User: The target is an Agenet domain-containing protein: MMTPLSSKPKNFKVPLISSTSPKRLTPLMAFNAGDFVEVCSKEEGFLGSYYEATVVAKITRNNQYVVEYKTLVEDDLSVPLREVVAADEVRPPPPHEQPPMRFFCGDRVDAFDNDGWWVGTVCGMNLDEEKYYVYFELFMVGITYHSSKLRVHQDWNKGKWSTSSRY
The starting design is an 83-residue minibinder: RRNIYYNQFAVMYFVIKRVQKKYPDAKLSSFLVEDTKTYFIEIEMADDNALDVLKELVKEFPNVSVSKYGGIYYIRIKPVKKQ

Modelled complex:
């Protein structure tokens, strides 16, 4: 007498439906009103700067945002500055990765100064005081900062973060 | 757009580029006086054009100084424009 046993696995792996990732469309108008962003202006006096802001509105037909700055004010000094900026001048806030235990000479860093982040190069250090000498080529000046004023410089290109090499 | 009058780095950039373009033989440097947290641009010129540069800069900046040593003019400004 044969005992019929149906031994079917109870766990079938359902094939993951292949995601058809959308074609990358850059620059996309990915930011919405209320989003925290940084403005990386293409204006010559502000090259290498990143100013924290909030998106106020999207002007889709012109590929622009209206932003309100965190630290900058209108000329009359009464209210936060609002500006129309191109979509490619706006990036998300950099990832909050654990900072390095120390910076080294040749490292690209952003220093917080003049109400914004400015890219420079570490050229010296005093580790006892946690201070770094940062050189800004565009201004021909070196300035000493405490590590609390510094962050690793990160580039935002086509939706992807990367760190600059030391060179 | 942002008002460069509030940003000493932006003012430093534009002064440096303007002087370099118009007076390519001028030597420029910038520095910070830590005691007062004050930025300076220094322009070294060895010719009569130094007085023309000085005349232009005093129209724009409230704090312009000049000294002369060894036939070289040293023009120093704080990068804070007149309002």
């Amino acid at each position: 007498m044969m005992t019929p046993l149906s031994s079917k696995p109870k766990n079938f792996k359902v094939p993951l439906i292949s995601s058809t990732s959308p074609k990358r469309l850059t620059p996309l108008m990915a930011f919405n009103a209320g989003d925290f962003v940084e403005v990386c202006s293409k204006e010559e006096g502000f090259l290498g700067s990143y100013y924290e802001a909030t998106v106020v509105a999207k002007i889709t037909r012109n590929n622009q945002y209206v932003v309100e700055y965190k630290t900058l004010v209108e000329d009359d000094l009464s209210v936060p500055l609002r500006e129309v900026v191109a979509a490619d001048e706006v990036r998300p806030p950099p990832p909050h990765e654990q900072p390095p235990m120390r910076f080294f000479c040749g490292d690209r860093v952003d220093a917080f100064d003049n109400d914004g982040w400015w890219v420079g190069t570490v050229c010296g250090m005093n580790l006892d005081e946690e201070k770094y000498y940062v050189y800004f080529e565009l201004f021909m000046v070196g300035i000493t900062y405490h590590s609390s004023k510094l962050r690793v410089h990160q580039d935002w290109n086509k939706g992807k973060w990367s760190t600059s090499s030391r060179y | 757009r942002r008002n460069i009058y509030y940003n000493q780095f932006a003012v430093m950039y534009f002064v440096i580029k303007r002087v370099q373009k118009k007076y390519p033989d001028a030597k420029l440097s910038s520095f910070l006086v830590e005691d007062t947290k004050t930025y300076f641009i220094e322009i070294e010129m060895a010719d009569d054009n130094a007085l023309d540069v000085l005349k232009e800069l005093v129209k724009e900046f409230p704090n312009v100084s000049v000294s002369k040593y060894g036939g070289i003019y040293y023009i120093r400004i704080k990068p804070v424009k007149k309002q």
Where do they meet?

Model: The structures and binding outcomes here are all computed, and none is an experimental measurement. The binder's first helix and neighboring strands cover a hydrophobic target patch including Trp118, Phe139, Val141 and Ile143. Its opening loop lies across target Phe46, Tyr51 and Tyr69, bordered by the acidic Glu43, Asp75 and Glu83.

User: Take phenylalanine 9 to methionine with serine 30 to tryptophan. In the binder's helix, Phe9 touches target Asp113, Asn114, Trp118, Phe139 and Ile143. In its first strand, Ser30 hydrogen-bonds to the target's Phe139 backbone and touches Val141.

Model: This candidate comes out behind the starting design in the prediction, with no reliable placement. Losing either the ring or the hydrogen bond could be responsible.

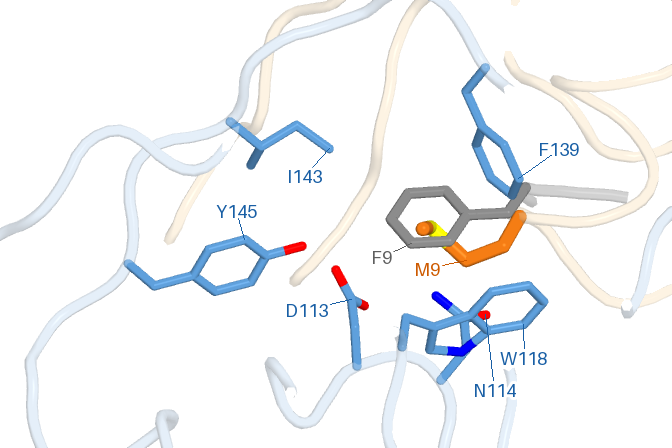
Phenylalanine 9 (gray) to methionine (orange), with target residues including Trp118, Phe139 and Ile143 in blue. These views use one predicted model apiece and draw its polar contacts as dashes; the text goes by what most predictions agree on, which may be fewer bonds.

User: What about asparagine 7 to methionine, phenylalanine 9 to alanine and glutamate 34 to threonine? In the binder's loops, Asn7 touches target Phe46 and Asn114 and hydrogen-bonds to Tyr51, while Glu34 grazes target Thr144.

Model: The calculation disfavors it against the incumbent, the best design so far. Its contacts are uncertain, but alanine probably leaves the ring's space unfilled, and methionine cannot reproduce asparagine's hydrogen bonding.

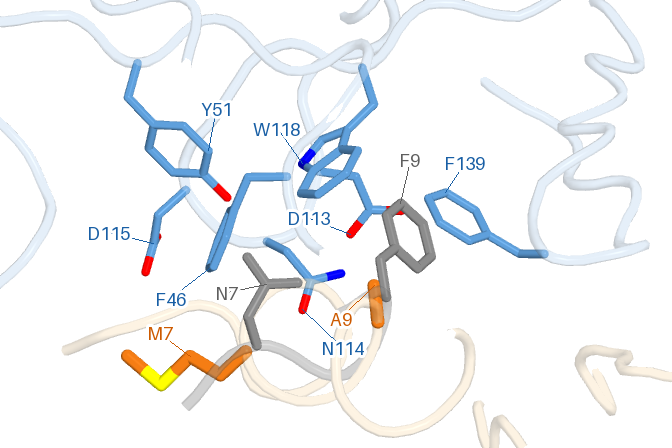
Asparagine 7 to methionine and phenylalanine 9 to alanine, overlaid on the earlier pose near target Tyr51 and Trp118.

User: And arginine 1 to lysine with phenylalanine 14 to lysine? Binder Arg1 forms salt bridges with target Glu43 and Glu89, and the helix's Phe14 rests on target Glu44 and Gly45.

Model: It comes out about level, so the incumbent stays. Binder Lys1 only brushes target Leu81 and Glu83, while Lys14 keeps the ring's partners. Neither those salt bridges nor that ring seems essential, though opposing effects could cancel.

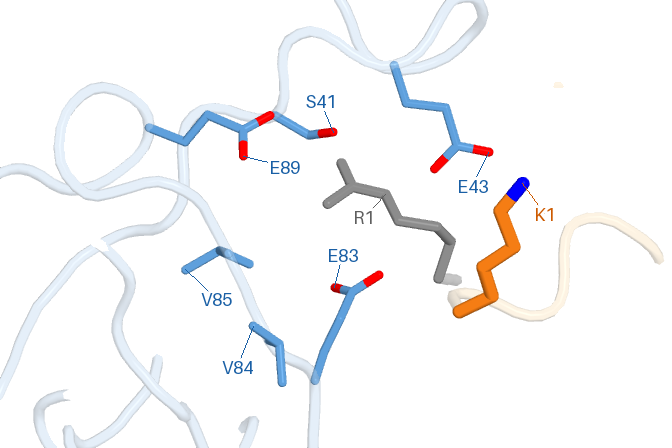
Arginine 1 to lysine, near target Glu43, Glu83 and Glu89.

User: Consider tyrosine 6 to phenylalanine, tyrosine 13 to isoleucine and glutamate 34 to threonine. Binder Tyr6 meets target Asp75, and the helix's Tyr13 spans target Glu44, Gly45, Leu138 and Phe139.

Model: This comes out far behind in the prediction, without a dependable pose. Isoleucine may be too short to bridge those two target segments, although its effect is not isolated.

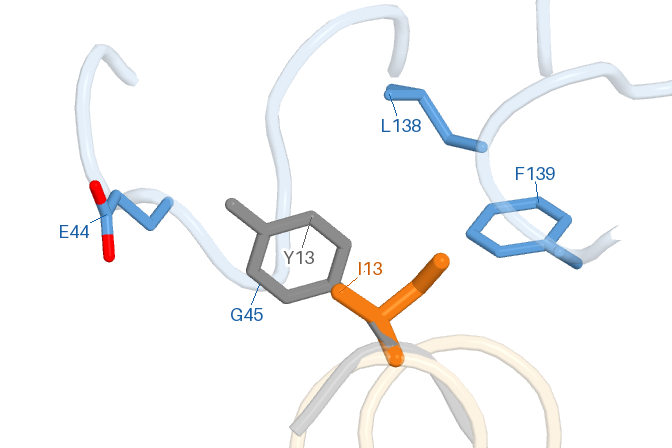
Tyrosine 13 to isoleucine, overlaid on the earlier pose near target Glu44, Gly45, Leu138 and Phe139.

User: How about arginine 1 to glycine, arginine 2 to proline and glutamine 8 to arginine? Binder Arg2 lies against target Phe46, hydrogen-bonds to Tyr69 and pairs with Glu83. Binder Gln8 has a backbone hydrogen bond with target Asn114.

Model: The candidate is disfavored by the calculation, which cannot place it confidently. Removing both original arginines plausibly costs the loop its attraction to the target's glutamates.

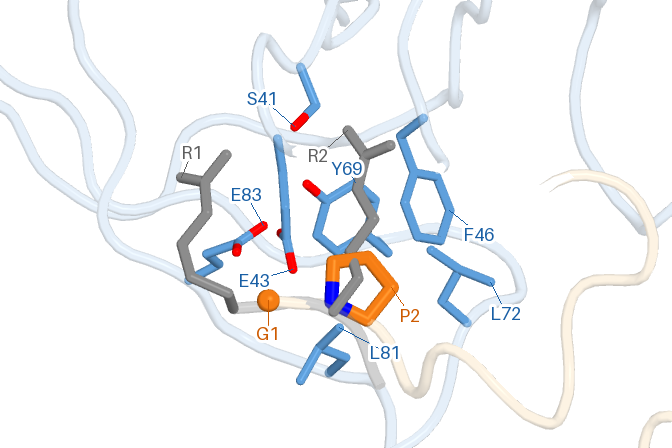
Arginine 2 to proline and arginine 1 to glycine, near target Glu43, Tyr69 and Glu83.

User: What of arginine 1 to tyrosine, tyrosine 6 to glycine and asparagine 7 to leucine? Their target partners include Glu43, Asp75 and Tyr51, respectively.

Model: The prediction puts it far behind and leaves its contacts unresolved. Glycine may loosen the loop, while leucine lacks the amide that bonds to target Tyr51.

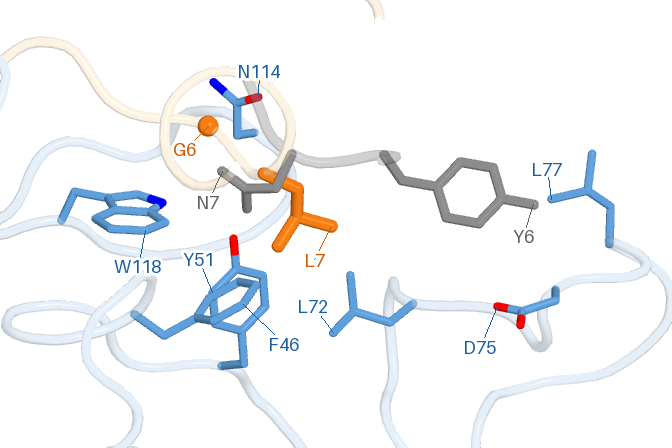
Asparagine 7 to leucine and tyrosine 6 to glycine, overlaid on the earlier pose near target Phe46, Tyr51 and Asp75.

User: Suppose phenylalanine 9 to methionine comes with phenylalanine 31 to tryptophan, at a strand position that just reaches target Val141.

Model: That pair is disfavored by the calculation and has no trustworthy pose. Both candidates with binder Met9 trail, suggesting that a flexible chain replaces the flat ring poorly, though neither tests it alone.

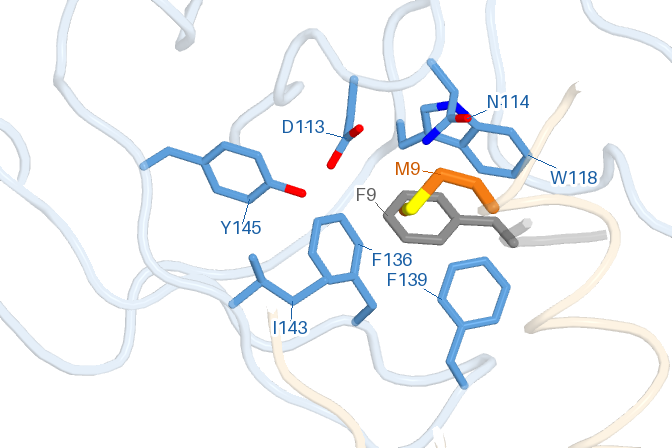
Phenylalanine 9 to methionine, near target Trp118, Phe136 and Phe139.

User: And phenylalanine 9 to tyrosine alone, where the ring meets target Trp118, Phe139 and Ile143?

Model: It comes out far behind in the prediction, with no convincing bound arrangement. Only a hydroxyl is added, so this largely hydrophobic pocket probably lacks the room or a suitably placed partner for it.

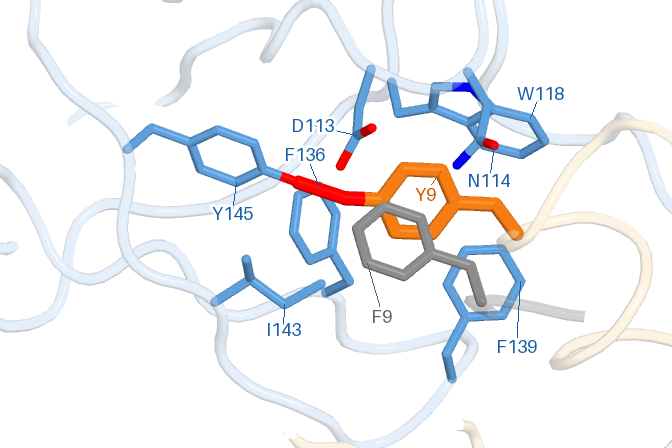
Phenylalanine 9 to tyrosine, near target Trp118, Phe139 and Ile143.

User: What if phenylalanine 9 to tyrosine is joined by alanine 10 to tyrosine? Binder Ala10 sits against target Gly45 and Phe46.

Model: The calculation strongly disfavors this too, and the pose is uncertain. Binder Tyr9 could account for the loss by itself, so any crowding at position 10 remains a guess.

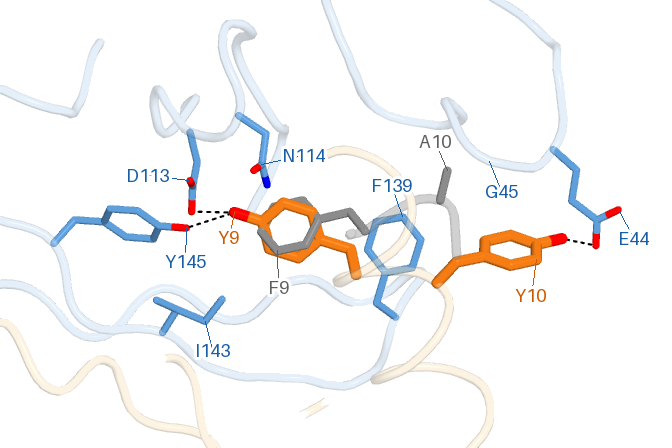
Phenylalanine 9 to tyrosine and alanine 10 to tyrosine, near target Gly45, Asn114 and Phe139.

User: Take isoleucine 4 to proline, tyrosine 6 to lysine and phenylalanine 40 to tyrosine. The two loop residues touch target Phe46 and Asp75, respectively. Phe40, in the binder's second strand, has no consistent contact.

Model: This comes out ahead in the prediction, and all three substitutions enter the incumbent. Binder Pro4 still meets target Phe46, Lys6 forms a salt bridge with target Asp75, and Tyr40 stays off the interface. Elsewhere, binder Met12 and Leu28 gain target Phe139 and Met140, respectively, while binder Gln8 loses its hydrogen bond. Charge pairing and a stiffer loop are plausible reasons, but they cannot be separated.

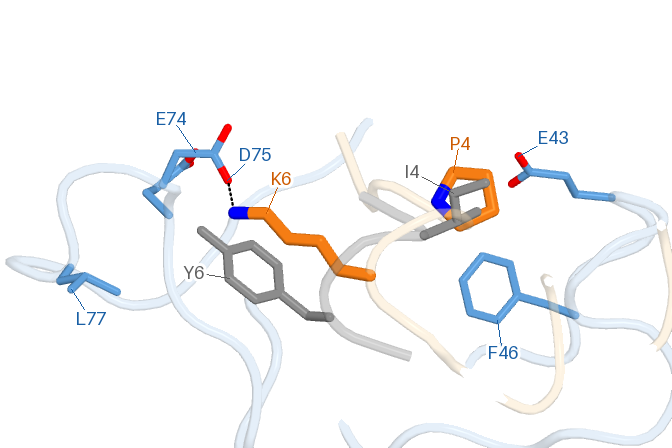
Tyrosine 6 to lysine and isoleucine 4 to proline, near target Phe46 and Asp75.

User: How about isoleucine 16 to lysine with serine 30 to alanine? The helix's Ile16 covers target Phe139 and Met140, and binder Ser30 bonds to the target backbone.

Model: Against the new incumbent, it is disfavored by the calculation. Binder Lys16 keeps both neighbors, and Ala30 touches target Val141 but loses the hydrogen bond. Binder Met12 and Leu28 also lose packing. The missing hydroxyl or a charge beside hydrophobic residues could explain this.

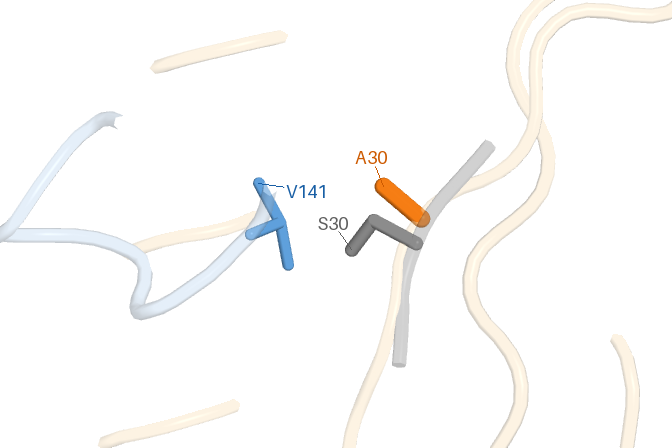
Serine 30 to alanine near target Val141, with the old binder overlaid on the new pose.

User: Consider lysine 6 to histidine, methionine 12 to valine and lysine 37 to asparagine. Binder Lys6 pairs with target Asp75, the helix's Met12 touches target Phe139 and Val141, and binder Lys37 has no regular partner.

Model: The candidate comes out behind in the prediction. Binder His6 hardly reaches target Asp75, and Val12 retains only target Phe139. Less charge and shorter reach are likely causes.

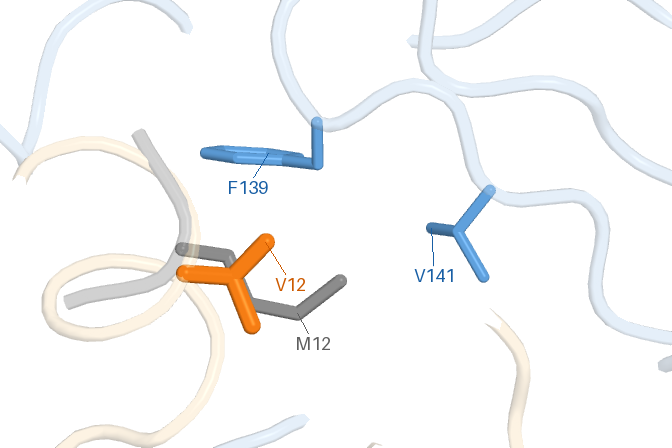
Methionine 12 to valine, near target Phe139 and Val141.

User: And lysine 21 to glutamate with leucine 28 to methionine? The helix's Lys21 makes no lasting contact, and Leu28, in the first strand, rests on target Met140.

Model: The pair is favored by the calculation and joins the incumbent. Binder Glu21 has no partner either, and Met28 only skims target Met140. Binder Gln8 regains its hydrogen bond, while Tyr39 loses one to target Asp113. These contacts do not explain the gain.

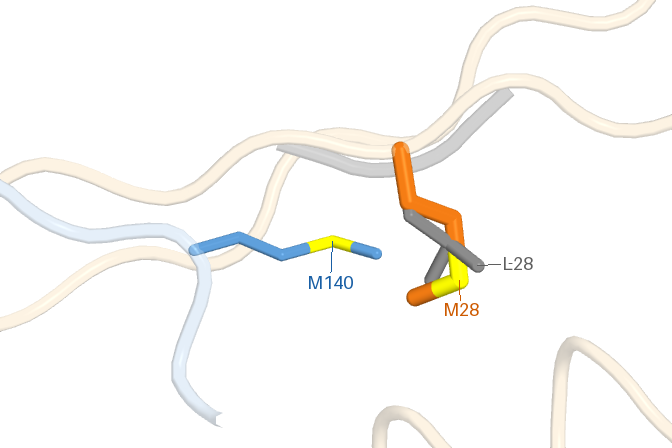
Leucine 28 to methionine, beside target Met140.

User: What about serine 30 to methionine alone? The serine now hydrogen-bonds to the target's Phe139 backbone, pairs backbone to backbone with Met140 and touches Val141.

Model: It comes out far behind in the prediction. Binder Met30 keeps target Val141 but loses both hydrogen bonds. Together with the alanine candidate, this suggests the position needs both small size and a hydroxyl to sit against the target backbone.

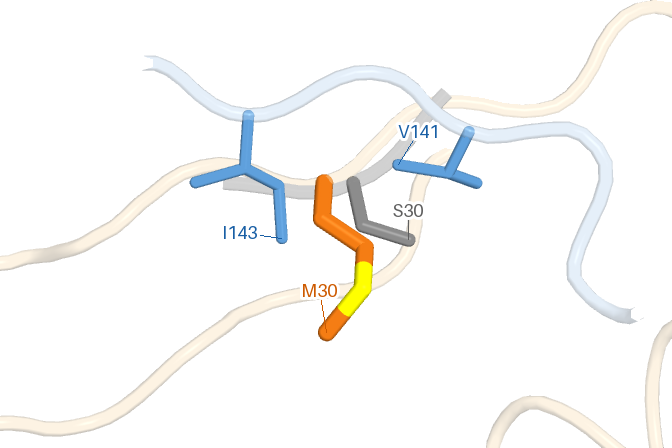
Serine 30 to methionine near target Val141 and Ile143, with the old binder overlaid on the new pose.

User: Take arginine 2 to tyrosine with methionine 12 to phenylalanine. Binder Arg2 bonds to target Tyr69 and Glu83, and Met12 lies on target Phe139 and Val141.

Model: This is strongly disfavored by the calculation. Binder Tyr2 touches target Phe46, Leu72 and Leu81 without the hydrogen bond or salt bridge. Binder Phe12 keeps its partners, so the lost arginine seems the likelier cause, although added bulk may contribute.

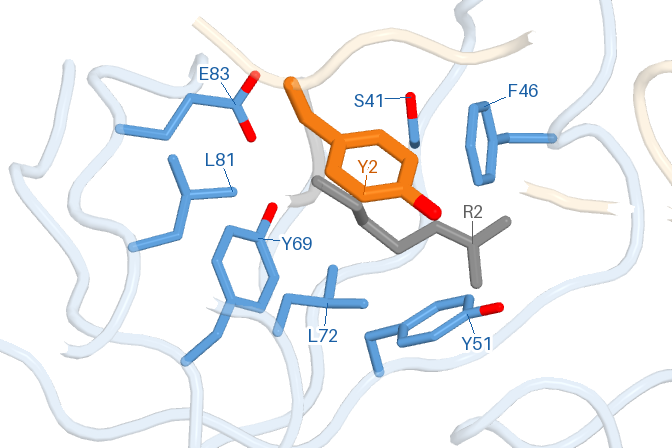
Arginine 2 to tyrosine, near target Phe46, Tyr69 and Glu83.

User: What about glutamate 42 to lysine? It sits in the binder's second strand without a persistent target contact.

Model: It comes out far ahead in the prediction and becomes the incumbent. Binder Lys42 has no direct partner either. Elsewhere, binder Arg2 gains a hydrogen bond to target Ser41, Phe9 and Met28 gain packing against target Asn114 and Met140, and binder Met12 loses target Val141. The charge reversal may suit the acidic site from a distance, but that is tentative, since an earlier favored candidate carries the opposite reversal at position 21.

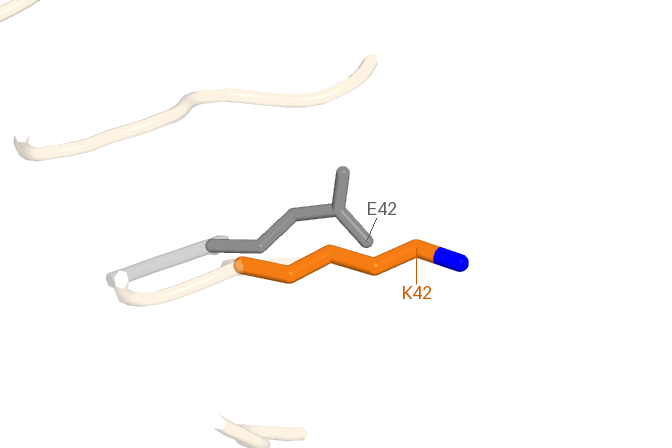
Glutamate 42 to lysine, with no target residue close enough to be drawn.

User: Which design ranks highest overall?

Model: This incumbent, which comes out far ahead of the start in the prediction: RRNPYKNQFAVMYFVIKRVQEKYPDAKMSSFLVEDTKTYYIKIEMADDNALDVLKELVKEFPNVSVSKYGGIYYIRIKPVKKQ
It carries Pro4, Lys6, Glu21, Met28, Tyr40 and Lys42, and its interface is modelled with confidence.

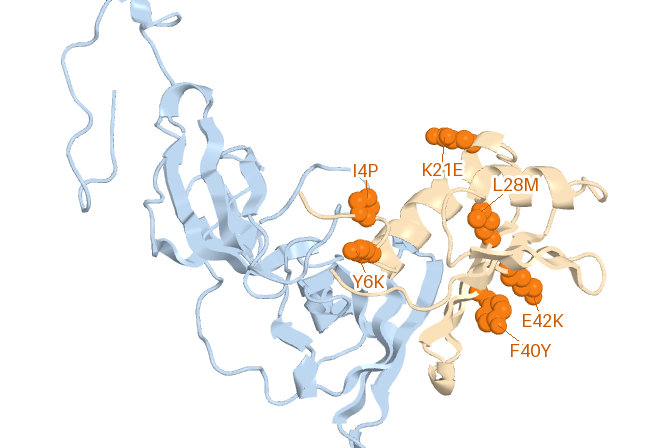
The whole final complex, with the target pale blue, the binder pale orange and side chains that differ from the start as orange spheres.

User: So what does this target want from a binder?

Model: The predictions favor a closely fitted hydrophobic center. Binder Phe9 sits against target Trp118, Phe139 and Ile143, supported by the binder's aromatic Tyr13 and nonpolar Met12 and Ile16. Small polar side chains supply hydrogen bonds, from binder Ser30 to the target backbone and from binder Asn7 to target Tyr51.

Around that center, they favor positive side chains facing acidic ones, especially binder Arg2 with target Glu83 and binder Lys6 with target Asp75. The final model also pairs binder Arg1, Lys17 and Lys37 with target Glu43, Glu44 and Asp113, respectively. Lysine is preferred to glutamate at binder position 42 even without direct contact.

The clearest things to avoid, each tested alone, are tyrosine at binder position 9 and methionine at 30. Candidates replacing binder Arg2, Asn7 or Tyr13 are also disfavored, though that evidence comes only from combined substitutions.